Side-chain swaps in a nanobody against a Bacteriovorax HPt domain-containing protein

Target, an HPt domain-containing protein from unclassified Bacteriovorax (possibly one domain of it): MSANEMTDVFVDEVKLIKVELSGYLTEMMKTKIDHVDRSFFEKFGQAVDRIYGTAATMGYSEIADYCKAIKDVTYMASRSDNMQGHKKVIRMMIECIQNLEEMCSWIYKPKEITLHKNKLIAEVRRAERLNKQEFYSVDKKSCA

Starting nanobody: EVQLVESGGGLVQAGGSLRLSCVASGITSGEGLQAWYRQPPGNERDWVATIIGGDIHYADSVKGRFTVSRDNAKNTLYLQMNSLEPEDTATYYCWDGEHIIWGQGTLVTVSS

Predicted complex (target, then binder):
Amino acid sequence: MSANEMTDVFVDEVKLIKVELSGYLTEMMKTKIDHVDRSFFEKFGQAVDRIYGTAATMGYSEIADYCKAIKDVTYMASRSDNMQGHKKVIRMMIECIQNLEEMCSWIYKPKEITLHKNKLIAEVRRAERLNKQEFYSVDKKSCA
Amino acid sequence: EVQLVESGGGLVQAGGSLRLSCVASGITSGEGLQAWYRQPPGNERDWVATIIGGDIHYADSVKGRFTVSRDNAKNTLYLQMNSLEPEDTATYYCWDGEHIIWGQGTLVTVSS
Repeated sequence: MSANEMTDVFVDEVKLIKVELSGYLTEMMKTKIDHVDRSFFEKFGQAVDRIYGTAATMGYSEIADYCKAIKDVTYMASRSDNMQGHKKVIRMMIECIQNLEEMCSWIYKPKEITLHKNKLIAEVRRAERLNKQEFYSVDKKSCA
Repeated sequence: EVQLVESGGGLVQAGGSLRLSCVASGITSGEGLQAWYRQPPGNERDWVATIIGGDIHYADSVKGRFTVSRDNAKNTLYLQMNSLEPEDTATYYCWDGEHIIWGQGTLVTVSS
């Protein structure tokens, strides 16, 4: 399989999974903000994990790192009652869908790749900071 | 400050069409999550459609009759409503997920 054929297969998979991701986010939008069904955080993370796996296997390391960071924060959100954290994660989930849509275009454009990789590296750092700030602190454990 | 203003509502006979507009004042990304909701008289607000990143999702009750589109140059979200039924009578609201805000709503009345 040629490099172009491998990229096409990856992009086709991402497009299908992106529709799943937008569906989960849509389901979350059907409920009241203070009654968010937390299972959709986990479902979103599981779908992003499939992109992570394919990206890691194919050597798209910045994309893989980004998908892993999004998976990690959505899993933590699914296990938390922190409503402020949930709002921040939902914003990150919206941005994830936008980033994946852009990636399906720039992955074919070598002149743009460095800028987009740098953006993903920054997004990983944002997700890790949010995860730590909202979900990891023992002193802030859950609703306390 | 971002505000959302819906327009285009009115009285229409069953089987008719209307096009709703939602104009955003202020700064929007234009690619974020936006949605249409509706509130029938005396009932809870129901989800109608969502648009995000080029993906559009519809409630089963409106699939095939309603179409969402977005014109980023005008900061405007549209809802084209065809084959309207009396059950579509509601106040229609747009919603922006980037700012978590609602519009004021526009009333659609579908007569039998």

The site is largely helical. Target residues L25, M29, I94 and I97 offer hydrophobic surface, while K18, S22, R91 and E95 offer polar partners. At the start, the binder's CDR1 meets target M29, I94 and Q98, its CDR2 spans K18, S22, T26, I94 and I97, and its CDR3 reaches M29 and R91. In the binder's framework, Y37 hydrogen-bonds to the backbone of target M29, and W47 rests against target T26 and K30.

Numbering is sequential along each chain and follows no antibody scheme. All swaps are in the binder, and each candidate is built on and compared with the template, the best design so far. Structures and binding effects are computed rather than measured, so either may be mistaken.

1. Introduced together, G32L and E98Y give a predicted affinity that is greatly improved. In CDR1, leucine lies against target I94 and Q98, which glycine only grazes. In CDR3, tyrosine keeps the backbone hydrogen bond to target R91, adds packing against R91, I94 and E95, and hydrogen-bonds to E95. Binder H57 gains a hydrogen bond to the target G23 backbone, while binder E31 loses its bond to target Q98. Fuller burial of target I94 plausibly helps, though neither swap is isolated. Both enter the template.

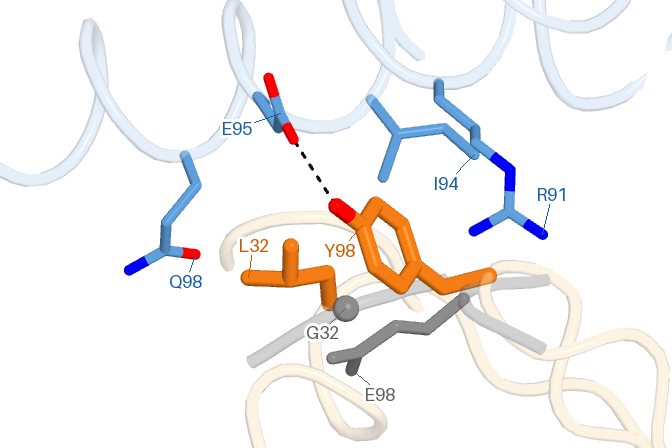
G32L and E98Y beside target R91, I94, E95 and Q98, with old side chains gray, new ones orange and target residues blue. Only one of the repeated predictions is pictured each time, with dashes for its possible hydrogen bonds; only those that persist from model to model count as bonds in the text.

2. With D55E and Y98V in place, the binder is predicted to fall far short of the template. The longer glutamate keeps the salt bridge to target K18 but loses the hydrogen bond to S22. Valine retains only the backbone bond to target R91, giving up everything the tyrosine side chain supplies. Either loss could contribute.

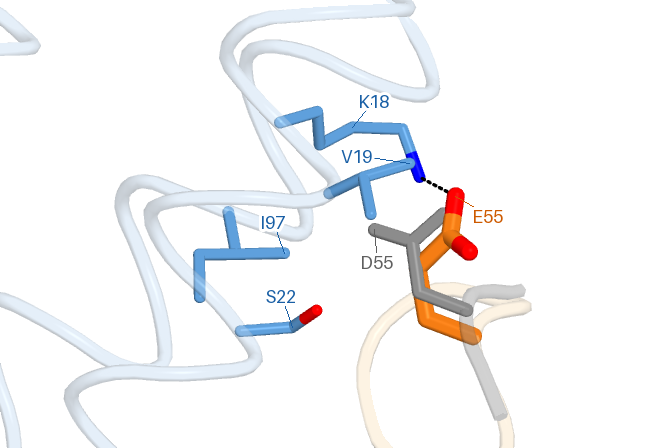
D55E with target K18, V19, S22 and I97.

3. The I52M and D55N candidate is modelled as a much worse binder than the template. In the template's CDR2, I52 sits against target S22, L25 and I97, and D55 pairs with target K18. The candidate cannot be placed reliably on the target, so its contacts are unknown. Loss of the charge or of isoleucine's compact shape is only a possible cause.

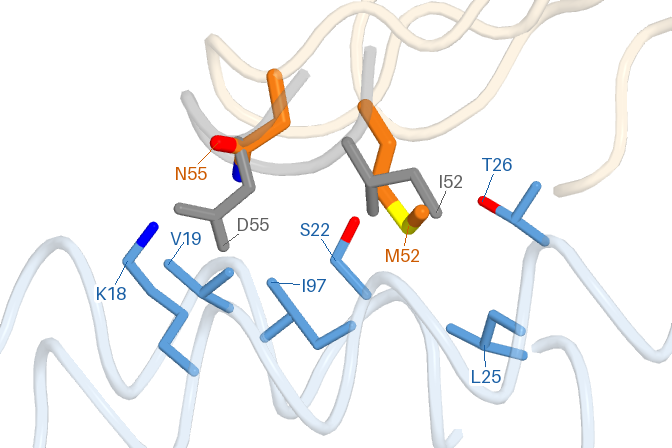
I52M and D55N with target K18, V19, S22, L25, T26 and I97.

4. G53V seems to diminish predicted affinity. This CDR2 position keeps its backbone hydrogen bond to target K18, and valine adds packing against K18, I97, Q98 and E101. Elsewhere, binder H57 loses its bond to the target G23 backbone. The added contacts do not explain the decline, although a small shift of the loop might.

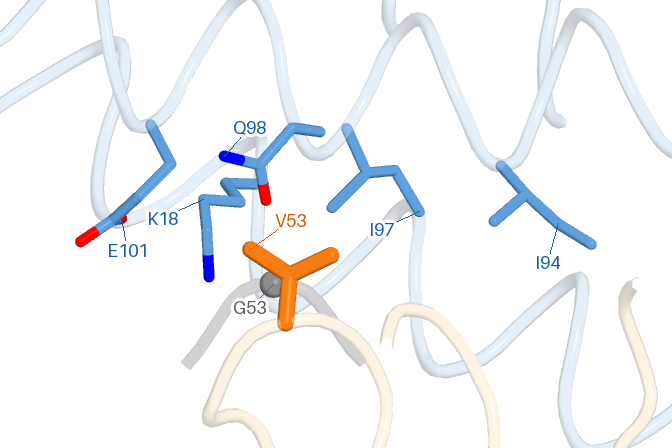
G53V with target K18, I94, I97, Q98 and E101.

5. Consider I52T with I100T, a pair expected to leave binding about the same. T52 still touches target S22 but lets go of L25 and I97, and T100 in CDR3 gives up the contact with target I33. Binder L33 picks up target L25, perhaps compensating, while binder W95 loses target M29. Threonine's β-branched shape, shared with isoleucine, may make it tolerable at position 52. The template is unchanged.

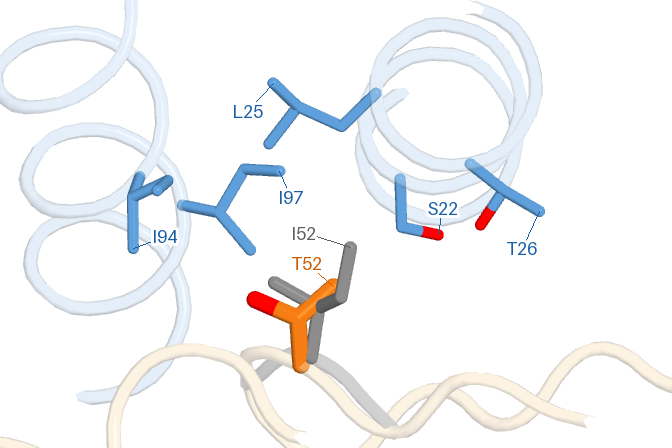
I52T with target S22, L25, T26, I94 and I97.

6. Introduced into the binder, L33A and T50L give a lower computed affinity. Alanine in CDR1 still touches target I94. In CDR2, leucine reaches target M29, whereas threonine only brushes T26. The bond from binder H57 to target G23 is again lost. Alanine probably buries less hydrophobic surface than leucine, but its effect cannot be separated from the added bulk at position 50.

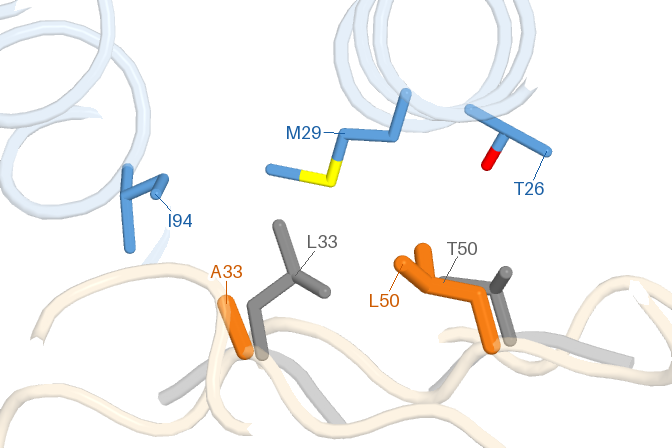
L33A and T50L with target T26, M29 and I94.

7. With L33F and Y98D in place, the binder is predicted to underperform the template. Phenylalanine extends the contact at position 33 from target I94 to L25 and M29 as well. Aspartate keeps only the backbone bond to target R91 and puts a negative charge at a position that previously engaged target E95. The loss of tyrosine may outweigh any benefit from the new ring.

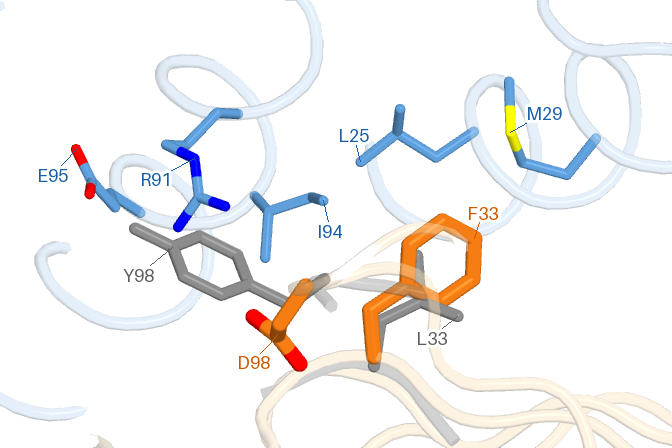
L33F and Y98D with target L25, M29, R91, I94 and E95.

8. The L33M candidate is modelled as a better binder than the template. Leucine here rests only on target I94, whereas methionine touches both I94 and M29. Its longer, flexible side chain seems suited to bridging these hydrophobic residues. As the only swap, M33 takes the credit, and it joins the template.

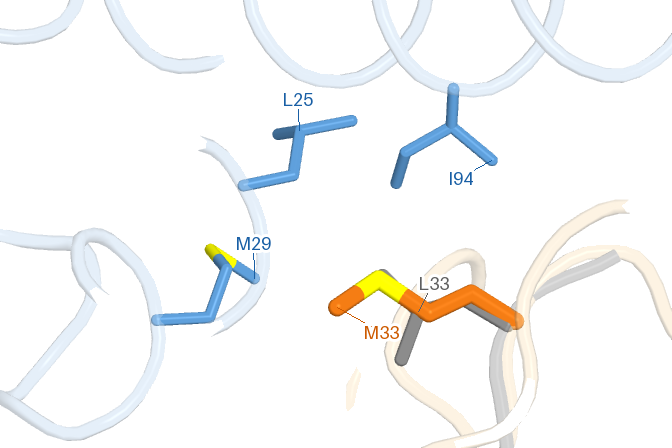
L33M with target L25, M29 and I94.

9. M33L with D55S seems to diminish predicted affinity sharply. The return to leucine gives up target M29. Serine hydrogen-bonds to target K18 but loses the salt bridge, the hydrogen bond to S22 and the packing against V19 and S22. The drop exceeds what simply undoing candidate 8 should cost, which suggests that D55 matters in its own right.

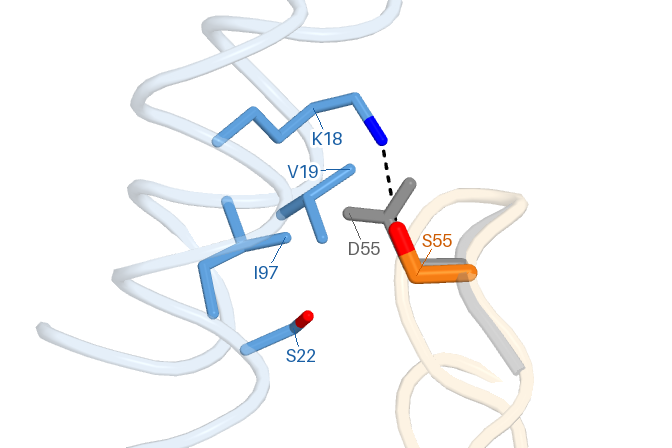
D55S with target K18, V19, S22 and I97.

10. Consider T50F with D55E, a pair expected to worsen binding greatly. Phenylalanine widens the contact at position 50 from target T26 to include M29 and K30. Glutamate keeps the salt bridge to target K18 but loses V19 and the hydrogen bond to S22. Charge alone may be insufficient at position 55, or the ring may crowd a surface the binder's framework already covers.

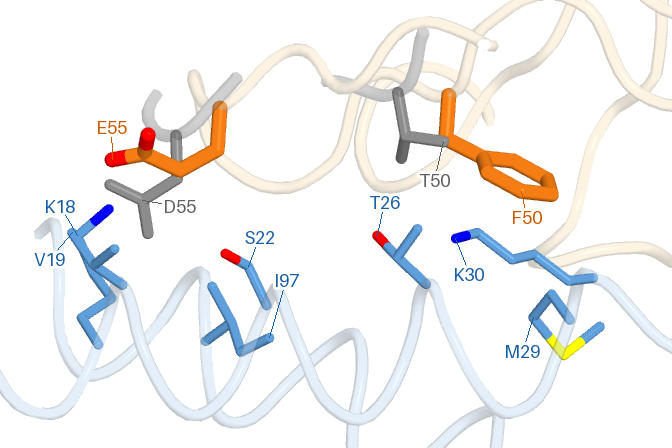
T50F and D55E with target K18, V19, S22, T26, M29, K30 and I97.

11. Introduced together, G53V and H57F give an improved predicted affinity. Valine again adds packing against target K18, I97, Q98 and E101. Phenylalanine, also in CDR2, gives up histidine's hydrogen bonds to target S22 and G23 and lies across S22, G23 and T26. Binder W95 gains target I33, and binder I100 gains target K87. Since G53V alone is unfavorable in candidate 4, valine may pay off only when position 57 no longer relies on precise hydrogen bonds, or phenylalanine may supply the gain itself. Both swaps are carried forward.

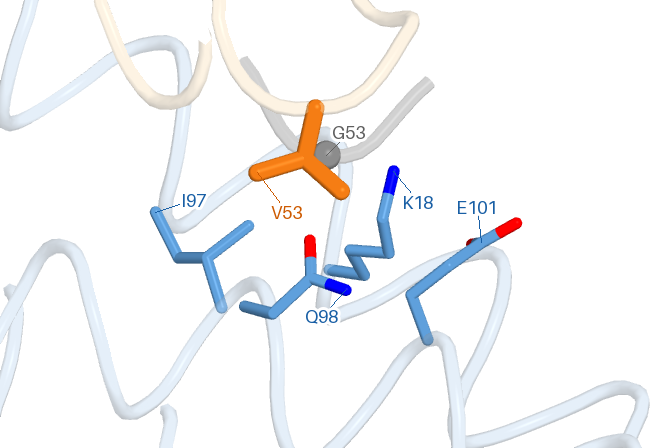
G53V with target K18, I97, Q98 and E101.

12. With L32Q and D55S in place, the binder is predicted to trail the template. Glutamine makes no lasting contact where leucine covers target I94 and Q98. Serine only skims target K18, V19 and S22, and binder V53 stops packing against K18. A hydrophobic contact and a salt bridge disappear together, so either swap could be responsible.

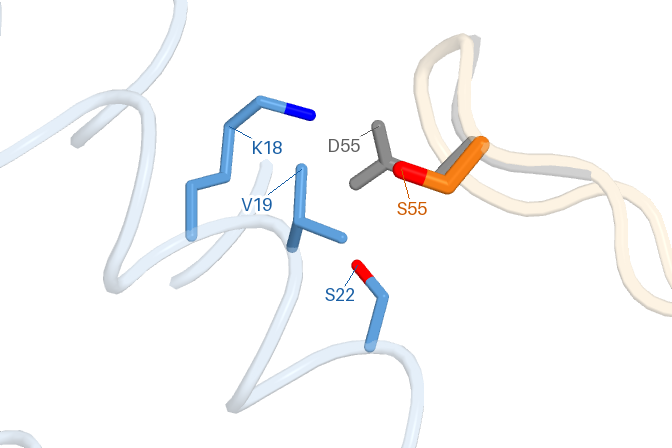
D55S with target K18, V19 and S22.

13. The F57Y candidate is modelled as a weaker binder than the template. The ring stays on target S22, G23 and T26, and tyrosine adds hydrogen bonds to the backbone of V19 and G23. However, binder D55 loses its contact with target V19. The new bonds may not repay the cost of stripping water from the hydroxyl and disturbing that neighbor.

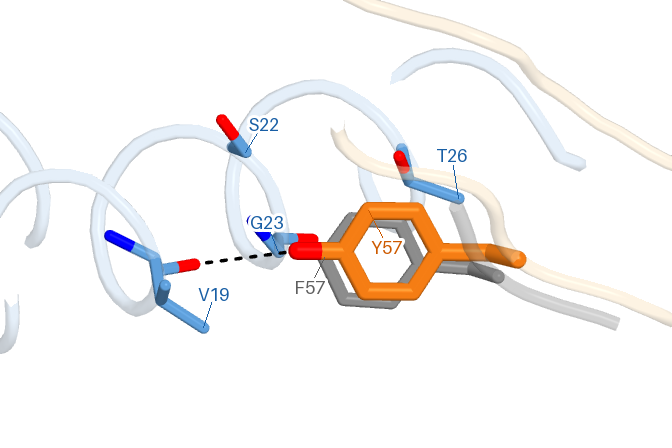
F57Y with target V19, S22, G23 and T26.

14. L32M with Y98N seems to reduce computed affinity. Methionine, although hydrophobic, does not hold leucine's contacts with target I94 and Q98. Asparagine hardly reaches target R91 and I94 and loses the hydrogen bond to E95. Both swaps thin the cover over target I94, a likely reason for the decline.

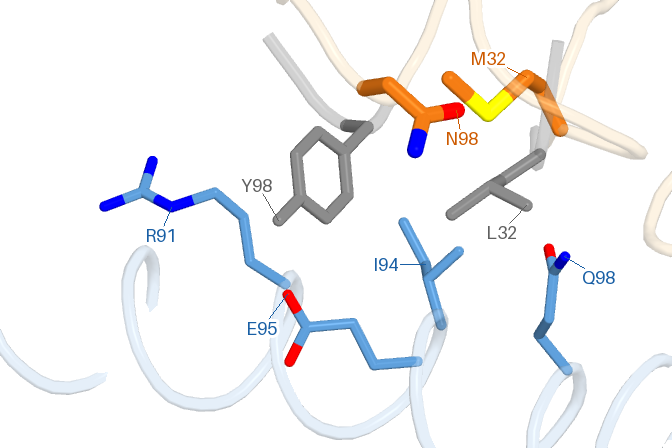
L32M and Y98N with target R91, I94, E95 and Q98.

15. Consider V53F with Y98D, a pair expected to weaken binding severely. Phenylalanine retains target I97 and Q98 but loses E101 and both the packing and the backbone bond at K18, suggesting that it is too large for valine's place. Aspartate makes a backbone bond to target R91 but replaces none of tyrosine's side-chain contacts.

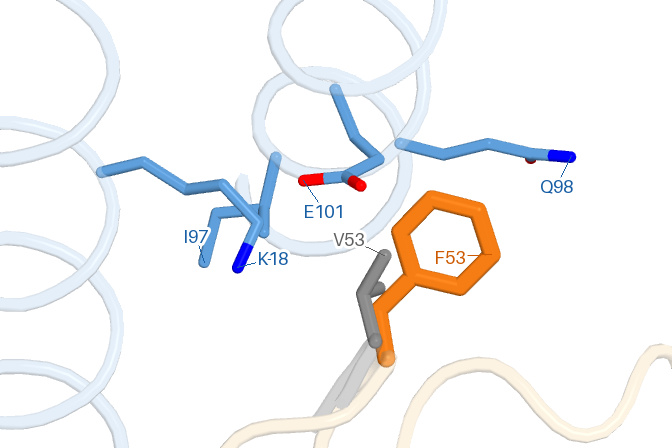
V53F with target K18, I97, Q98 and E101.

16. Introduced alone, I52Q gives a predicted affinity that is badly compromised. Glutamine touches target S22 and I97 but not L25, and binder V53 loses its packing against target K18. Threonine is also polar and also loses target L25, yet is tolerated in candidate 5. The likelier problem is therefore a longer side chain without β-branching that places an amide near hydrophobic surface.

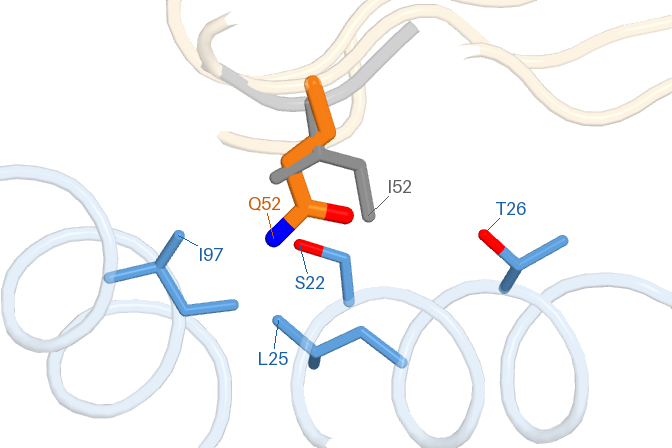
I52Q with target S22, L25, T26 and I97.

17. With L32F and D55L in place, the binder is predicted to underperform the template by a wide margin. Phenylalanine preserves the contacts with target I94 and Q98. Leucine at position 55 touches only target V19, losing the salt bridge to K18 and the hydrogen bond to S22, and binder V53 also detaches from K18. The loss of this polar network is the more plausible cause, though the swaps are not tested separately.

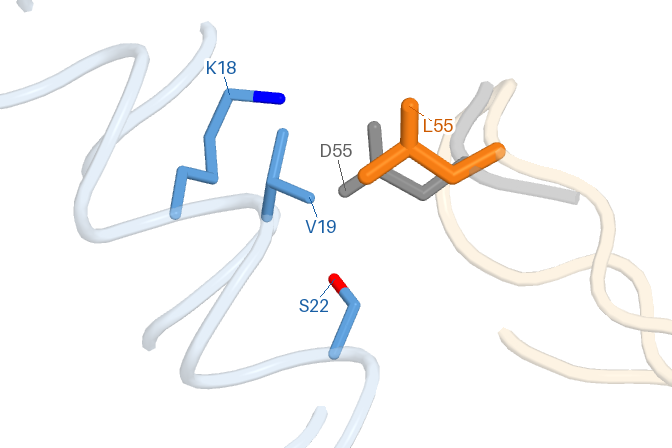
D55L with target K18, V19 and S22.

The best design overall is candidate 11, which carries G32L, L33M, G53V, H57F and E98Y. Its interface is modelled with confidence, and it is predicted to bind far better than the starting nanobody.

Final sequence: EVQLVESGGGLVQAGGSLRLSCVASGITSGELMQAWYRQPPGNERDWVATIIVGDIFYADSVKGRFTVSRDNAKNTLYLQMNSLEPEDTATYYCWDGYHIIWGQGTLVTVSS

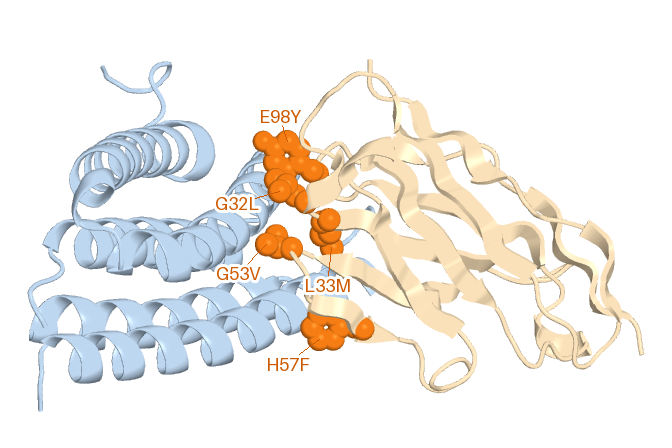
The whole final complex, with the target pale blue, the binder pale orange and the side chains that differ from the start as orange spheres.

Against this target, the predictions favor hydrophobic cover over L25, M29, I94 and I97, supported by a few well-placed polar bonds. In the binder's CDR1, that means leucine at 32 against target I94 and Q98, and methionine at 33 bridging target M29 and I94. In CDR3, it means tyrosine at 98, which combines broad packing with a hydrogen bond to target E95. In CDR2, they favor a β-branched residue such as isoleucine at 52, valine at 53 together with phenylalanine at 57, and aspartate at 55 to engage both target K18 and S22. Binder Y37, W47, W95, I100 and W102 complete the interface around target T26, M29, K30, I33 and K87.

The predictions disfavor glutamine at binder position 52, tyrosine in place of phenylalanine at 57, and valine at 53 while histidine remains at 57. Every candidate that replaces binder L32, D55 or Y98, or enlarges T50, is also predicted to bind less well, although each carries a second swap. Extra contacts alone do not ensure a predicted gain, particularly when they come at the expense of existing CDR2 contacts along target K18 to G23.